Nanobody replacements against a PemK/MazF family toxin

The binder, a nanobody, covered a surface of strands and neighbouring loops on the type II toxin-antitoxin system PemK/MazF family toxin of Flammeovirga yaeyamensis. That surface offered a tryptophan, a proline-bearing loop and several charged side chains. All structures and binding effects here came from computation, not measurement.

Target: MLKKYQMYWVDLTPQNNKKNEMTGKERPCVIFENDLILNANGNTVCYAIPITTKVTGNTILGVQLSKLVTGLPQDSEIVLTQMRVISKDRLRDFIISLPKEKQNELDKKMKFMLDI

Starting binder: QVQLQESGGGLVQAGGSLRLSCAASEHTDNINFVGWFRQAPGKEREFVAAISWNGVMTYYADSVKGRFTISRDNAKRTQYLQMSSLKPEDTAVYYCAARLELIRSTSEEDYDYWGQGTQVTVSS

Predicted complex (target, then binder):
Amino acid sequence: MLKKYQMYWVDLTPQNNKKNEMTGKERPCVIFENDLILNANGNTVCYAIPITTKVTGNTILGVQLSKLVTGLPQDSEIVLTQMRVISKDRLRDFIISLPKEKQNELDKKMKFMLDI
Amino acid sequence: QVQLQESGGGLVQAGGSLRLSCAASEHTDNINFVGWFRQAPGKEREFVAAISWNGVMTYYADSVKGRFTISRDNAKRTQYLQMSSLKPEDTAVYYCAARLELIRSTSEEDYDYWGQGTQVTVSS
């Protein structure tokens, strides 16, 4: 069962390169979607927000993540403006669930970005 | 700017073992992955193995799984490719490569820095 605020490696490989595992491009993403919609029967997609290590350090629309928290090789940033729809069958390894403080920060910045 | 230097290539008989090393220069870039590619005469360069900069995550081409092991010494900024059960088809120039993006990829165009290569020759 998928949950909002979970981080996964996501396979962004173009469709024609799926004959071998790990032959494509995988990027960490945070699932950002209501759990009921996320797990609704027949729903094959979810909203996810990519993570980058090209941190800007000072952005209204970025959430900073320590490598000590994520286990990723470098400090990273959730890039809210890059939120996208992905197929659930592109989800790969689980990384972490965001700590509560980061969940709250992400919510506030998403509300700001969407003007709601 | 990262400079990568391979070493440990050479001639080895089939069934033998060889360890390649790749040292990265001191740098300010945020490297996320380091890995190895190889190119045999007349063939395209192909992915062999990669390891995350913190040494936690590894991934391999199917053709080398179970025979090759990638590892890393973070203090020395050095990764190693331990090659075992070598076959003549493993003969190639082996290239060390580094990736700045937080993207796991097996495609050579996604790697940002490259070493000059080291020859591995496996005789029958």
């Amino acid at each position: 069962m998928l949950k909002k605020y979970q981080m996964y490696w996501v396979d962004l490989t173009p469709q024609n390169n799926k004959k071998n595992e790990m032959t494509g491009k995988e990027r960490p993403c945070v699932i950002f979607e209501n759990d009921l919609i996320l797990n609704a029967n027949g729903n094959t997609v979810c909203y996810a927000i990519p993570i980058t290590t090209k941190v800007t350090g000072n952005t209204i629309l970025g959430v900073q993540l320590s490598k000590l928290v994520t286990g990723l090789p470098q400090d990273s940033e959730i890039v809210l403006t890059q939120m996208r729809v992905i197929s659930k069958d592109r989800l790969r390894d689980f990384i972490i669930s965001l700590p509560k403080e980061k969940q709250n920060e992400l919510d506030k910045k998403m509300k700001f970005m969407l003007d709601i | 700017q990262v400079q990568l230097q391979e070493s440990g290539g050479g001639l080895v008989q089939a069934g033998g073992s060889l360890r390649l090393s790749c040292a990265a220069s001191e740098h300010t870039d945020n490297i996320n992955f380091v890995g190895w590619f190889r190119q045999a005469p007349g063939k395209e360069r192909e992915f062999v193995a990669a390891i995350s900069w913190n040494g936690v995550m590894t991934y391999y081409a199917d053709s080398v799984k179970g025979r090759f092991t990638i590892s890393r010494d973070n203090a020395k900024r050095t990764q190693y490719l331990q090659m075992s059960s070598l076959k003549p088809e493993d003969t190639a120039v082996y290239y060390c490569a580094a990736r700045l993006e937080l993207i796991r990829s097996t495609s050579e165009e996604d790697y940002d820095y490259w070493g000059q290569g080291t020859q591995v020759t496996v005789s029958s």

Numbering runs sequentially along each chain, without an antibody scheme. Each mutant was built from and compared with the reference, the best design up to that point.

1. N32L and N54L replaced two binder asparagines. In CDR1, N32 had hydrogen-bonded to target T53 and touched P73; in CDR2, N54 had bonded to the target G71 backbone and also touched P73. Predicted binding went down sharply, and the pair was dropped. No reliable pose emerged. Leucine side chains cannot form either bond, but neither replacement could be blamed individually.

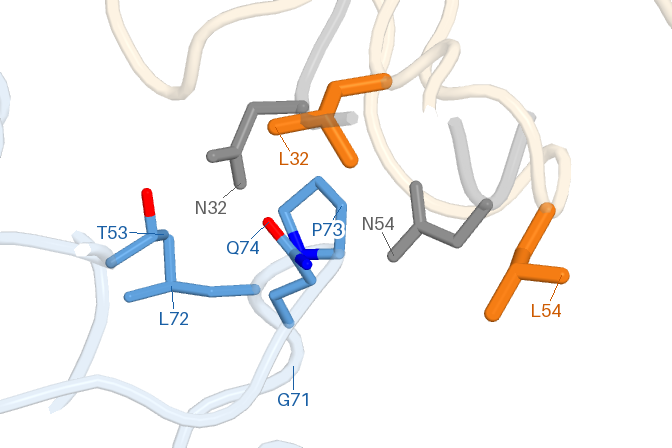
N32L and N54L by target T53 and G71 to Q74, with old side chains gray, new ones orange and target residues blue. Each close-up shows one of several predicted models, with close polar atoms joined by dashes; the description keeps to bonds found in a majority of the models.

2. N30L and N54Y changed a CDR1 residue resting on target Q74 and the partner of target G71. In the modelled complex, this mutant bound far less favorably than the reference. Its placement was uncertain. Tyrosine may have been too bulky beside the target loop, although N30L could have contributed.

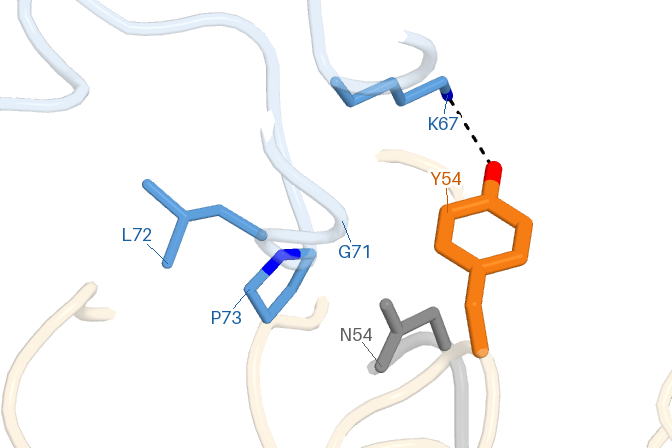
N54Y by target K67, G71, L72 and P73.

3. W53G removed a CDR2 tryptophan that only grazed target P73 and Q74. Predicted engagement of the target waned, and no dependable pose was found. Such light contacts did not explain the loss; perhaps glycine made the loop too flexible.

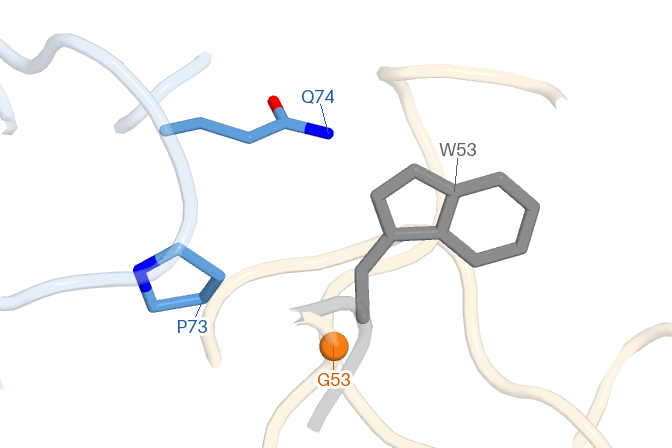
W53G by target P73 and Q74.

4. N54D put an acid in place of the amide bonded to the target G71 backbone. Given this replacement, the model expected diminished binding. The pose was unresolved, but aspartate, though similar in size, cannot donate a side-chain hydrogen bond to a backbone carbonyl, which probably mattered.

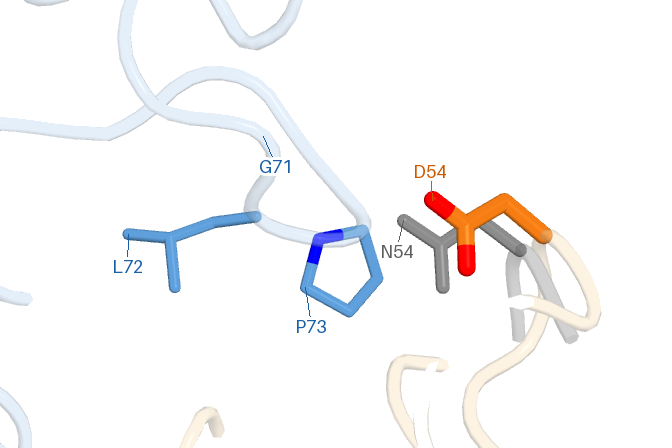
N54D by target G71, L72 and P73.

5. I31N and N32Y altered adjacent CDR1 residues. The I31 backbone had bonded to target Q74, while N32 met target T53 and P73. The mutant was predicted to bind far more loosely than the reference. It had no trustworthy pose. Tyrosine may have crowded the site, though its effect was not separated from that of I31N.

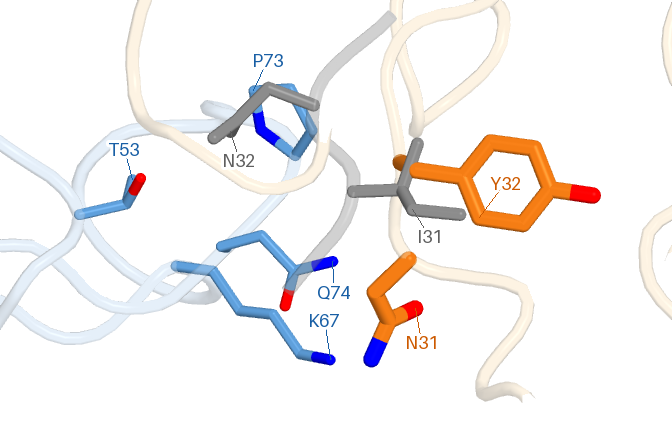
N32Y and I31N, laid onto the earlier design's pose, by target T53, K67, P73 and Q74.

6. N54F placed an aromatic ring where asparagine had met target G71 and P73. Computed affinity fell steeply, and the binder could not be placed with confidence. Together with the leucine, tyrosine and aspartate mutants, this suggested that the position needed a compact, neutral hydrogen-bond donor.

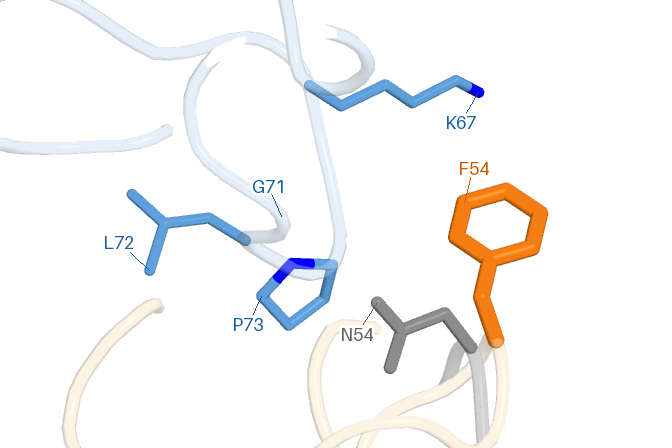
N54F by target K67, G71, L72 and P73.

7. I31P changed the CDR1 residue whose backbone bonded to target Q74. Predicted binding stayed about level, so the starting design remained the reference. Proline kept that bond, which probably explained the tolerance. Nearby contacts shifted: binder N54, for example, gained a bond to the target L72 backbone, while binder N32 lost its packing against target T53.

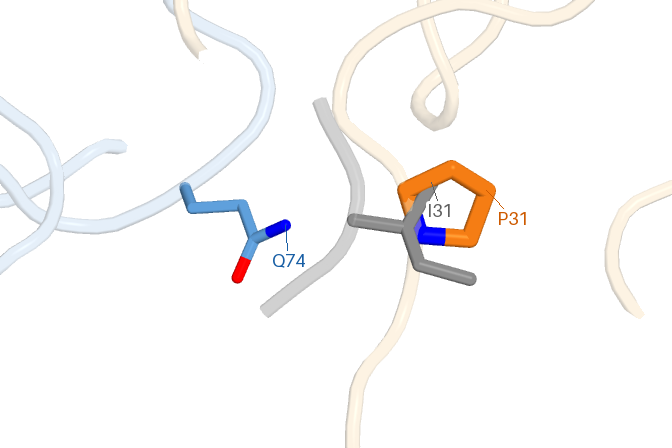
I31P by target Q74.

8. F33Y added a hydroxyl to a CDR1 ring lying against target W9, and T58S trimmed a CDR2 residue with no lasting target contact. In the modelled complex, the mutant bound more favorably, and it became the reference. Y33 still lay against W9, binder M57 gained packing with target L72, and binder E101 lost packing with target K54. A subtle resettling of the loops may have helped, but neither replacement was tested alone.

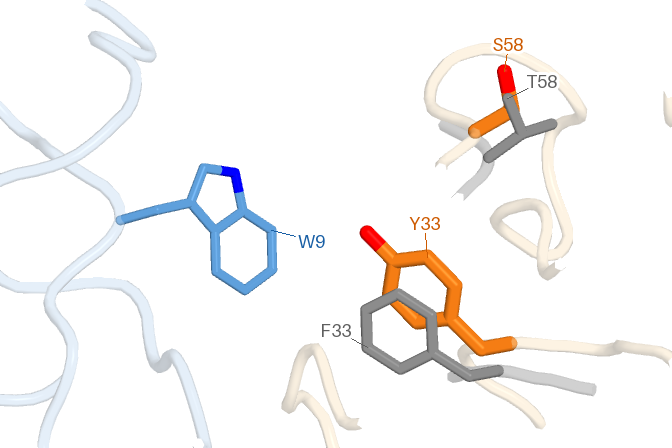
F33Y and T58S with target W9.

9. N32T and I103Q changed the asparagine contacting target T53, P73 and Q74 and a CDR3 isoleucine resting on target R27. Predicted engagement weakened, and the pair was discarded. Q103 reached target K25 as well as R27, but T32 held only target P73, and binder M57 left target L72. Poorer packing along that target loop was a possible cause, attributable to either replacement.

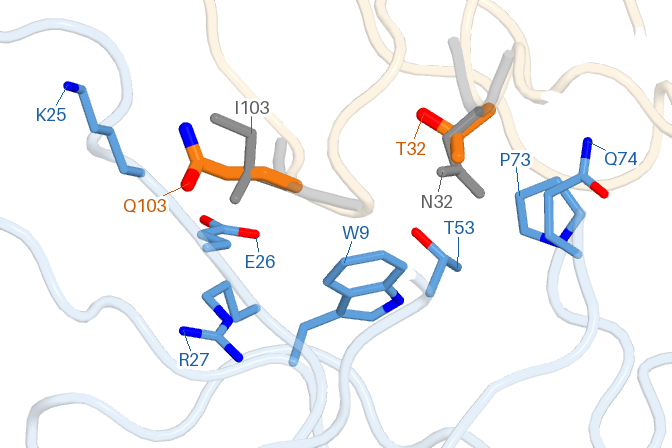
I103Q and N32T by target W9, K25, E26, R27, T53, P73 and Q74.

10. R104F replaced a CDR3 arginine that lay against target W9, paired backbones with E26 and formed salt bridges to E26 and D93. The model expected greatly diminished binding and gave no reliable pose. Phenylalanine might suit the tryptophan, but it offers the two acids no countercharge, the likely reason for the loss.

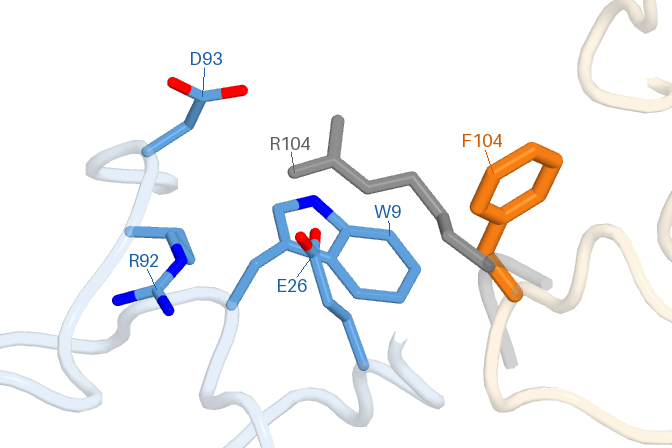
R104F, laid onto the earlier design's pose, by target W9, E26, R92 and D93.

11. N32A cut back the CDR1 side chain that bonded to target T53 and pressed against P73 and Q74. The mutant was predicted to bind far more tightly and became the reference. Alanine only brushed P73 and Q74. The backbones of binder N30 and L100 gained bonds to target Q74, while that of binder I31 lost its bond. The smaller residue probably let the binder loops settle around Q74, outweighing the lost T53 bond.

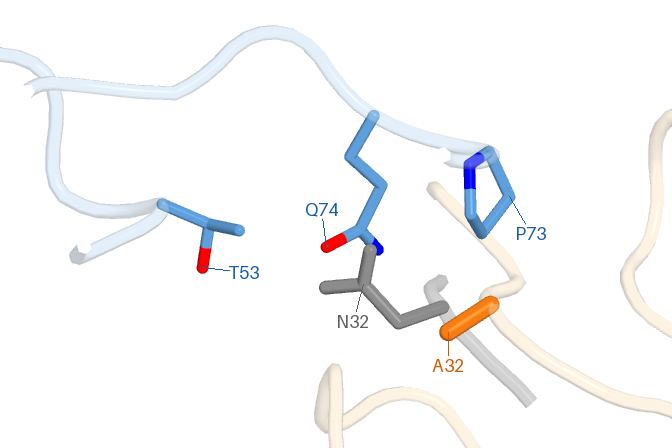
N32A by target T53, P73 and Q74.

12. S52G and I103P changed a CDR2 serine against target P73 and the isoleucine against target K25 and R27. Computed affinity rose, and both were carried forward. P103 kept those contacts, while G52 scarcely reached P73. Binder A32 closed onto target P73 and Q74, and binder Y33 moved from target W9 to P73. Binder N54 lost its P73 packing, and binder E101 a salt bridge to target R27. Glycine may have made room, or proline may have stiffened CDR3.

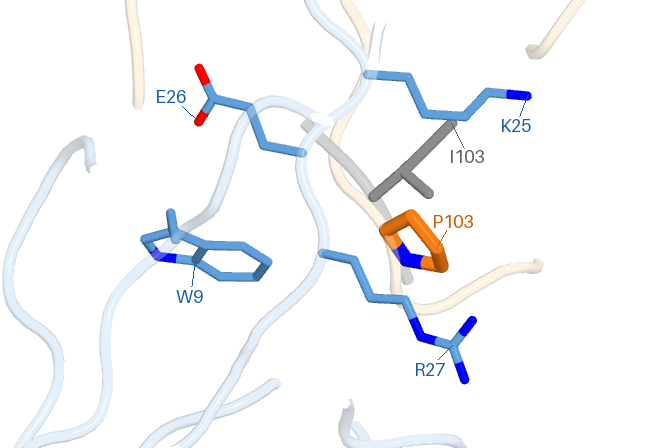
I103P by target W9, K25, E26 and R27.

13. L102Y and S107T both lay in CDR3. L102 had nestled among target P28, T53, L72 and P73, with a backbone bond to Q74, and S107 had rested on target T23. Predicted binding went down sharply, so neither was kept. Tyrosine touched more of the target, including W9, I51 and S76, and T107 skimmed target M22, but binder N30 lost its bond to target Q74 and binder A32 its packing there. The larger ring may have displaced CDR1, although S107T was not ruled out.

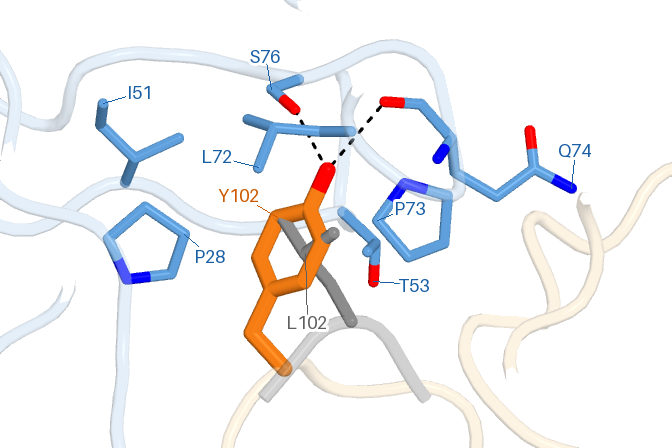
L102Y by target P28, I51, T53, L72, P73, Q74 and S76.

14. S107N replaced the serine resting on target T23. In the modelled complex, this mutant bound more favorably and became the reference. Asparagine made only glancing contact with T23, and binder M57 came away from target W9. These contacts did not explain the gain.

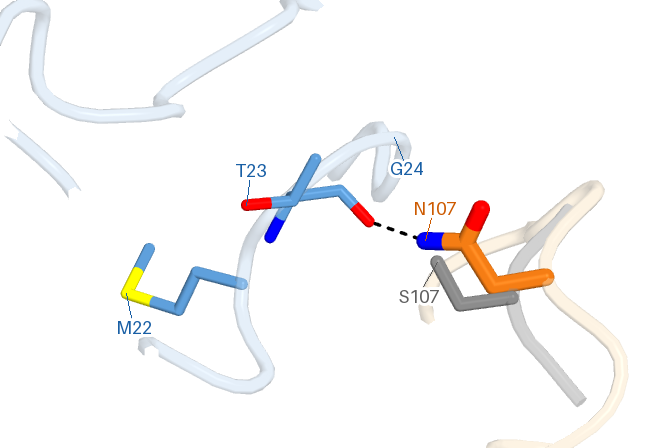
S107N by target M22, T23 and G24.

15. Y33R and N54E introduced charges where tyrosine had covered target P73 and asparagine had bonded to the target G71 and L72 backbone. Predicted engagement waned severely, and the reference stood. No pose was convincing. Either charge may have been poorly suited to a surface of proline and backbone carbonyls.

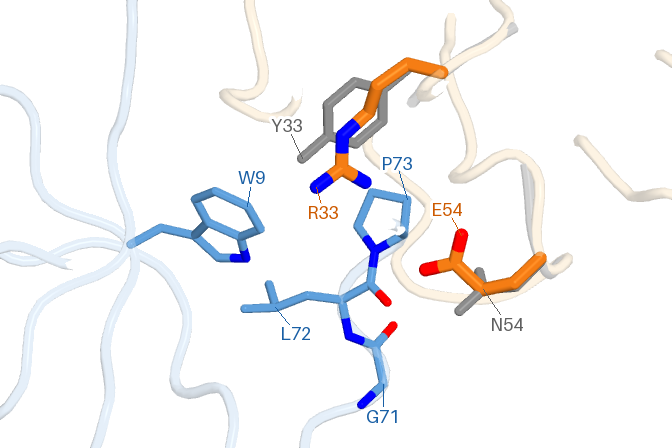
N54E and Y33R, laid onto the earlier design's pose, by target W9, G71, L72 and P73.

16. G52R and N107I changed residues in faint contact with target P73 and T23, respectively. Given this pair, the model expected much weaker binding. Placement was unreliable. Arginine plausibly lacked room beside P73, though isoleucine may also have cost something.

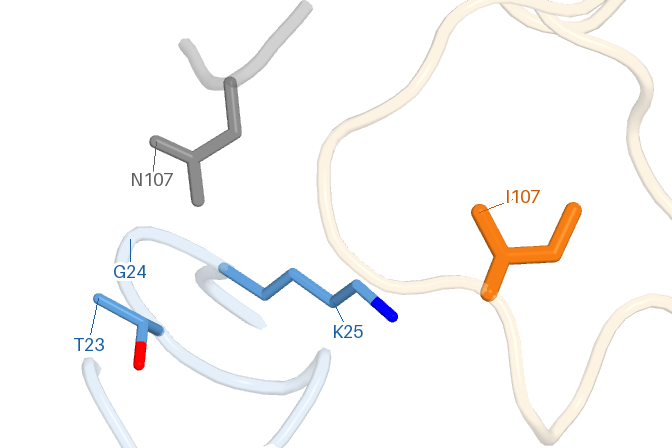
N107I, laid onto the earlier design's pose, by target T23, G24 and K25.

17. I31Y and G52N enlarged two residues that grazed target P73, with I31 also brushing target Q74. The mutant was predicted to be a far looser binder than the reference. It yielded no dependable pose, so crowding of the target loop by either side chain remained a guess.

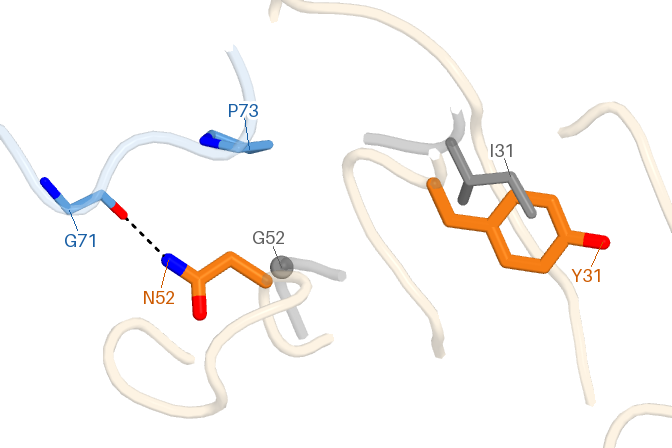
G52N and I31Y by target G71 and P73.

The best design was mutant 14, which carried N32A, F33Y, S52G, T58S, I103P and S107N. It had a confidently modelled interface and was predicted to bind far better than the start.

Final binder: QVQLQESGGGLVQAGGSLRLSCAASEHTDNIAYVGWFRQAPGKEREFVAAIGWNGVMSYYADSVKGRFTISRDNAKRTQYLQMSSLKPEDTAVYYCAARLELPRSTNEEDYDYWGQGTQVTVSS

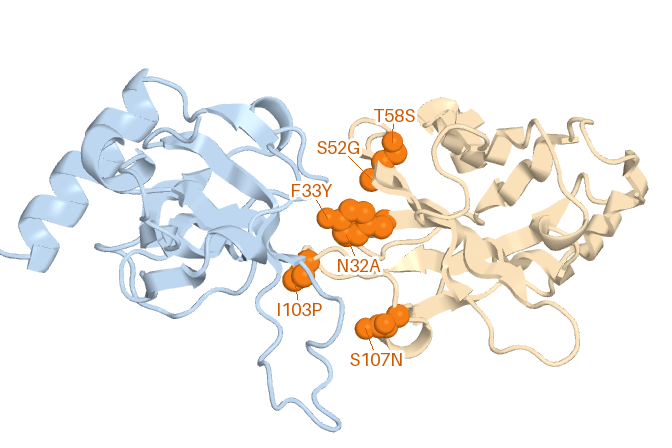
The whole final complex, with the target pale blue, the binder pale orange and side chains that differ from the start as orange spheres.

The predictions favored a close fit around the target loop from G71 to Q74. Binder position 32 did best as alanine, and position 54 as asparagine, bonded to the target backbone. The backbones of binder N30, L100 and L102 held target Q74, while binder Y33, M57 and L102 supplied aromatic and aliphatic packing. Tyrosine at 33, glycine at 52, serine at 58 and proline at 103 were each supported only as part of a pair, and asparagine at 107 helped for no evident reason.

On the charged patch, the predictions favored arginine at binder position 104, against target W9, E26 and D93. Binder D110 also paired with target K25 but was never varied. The predictions argued against losing binder R104 or W53 and against acidic or bulky residues at 54. Less certainly, because the evidence came from paired replacements, they also disfavored larger side chains at 32, 52 and 102, even where these added contacts.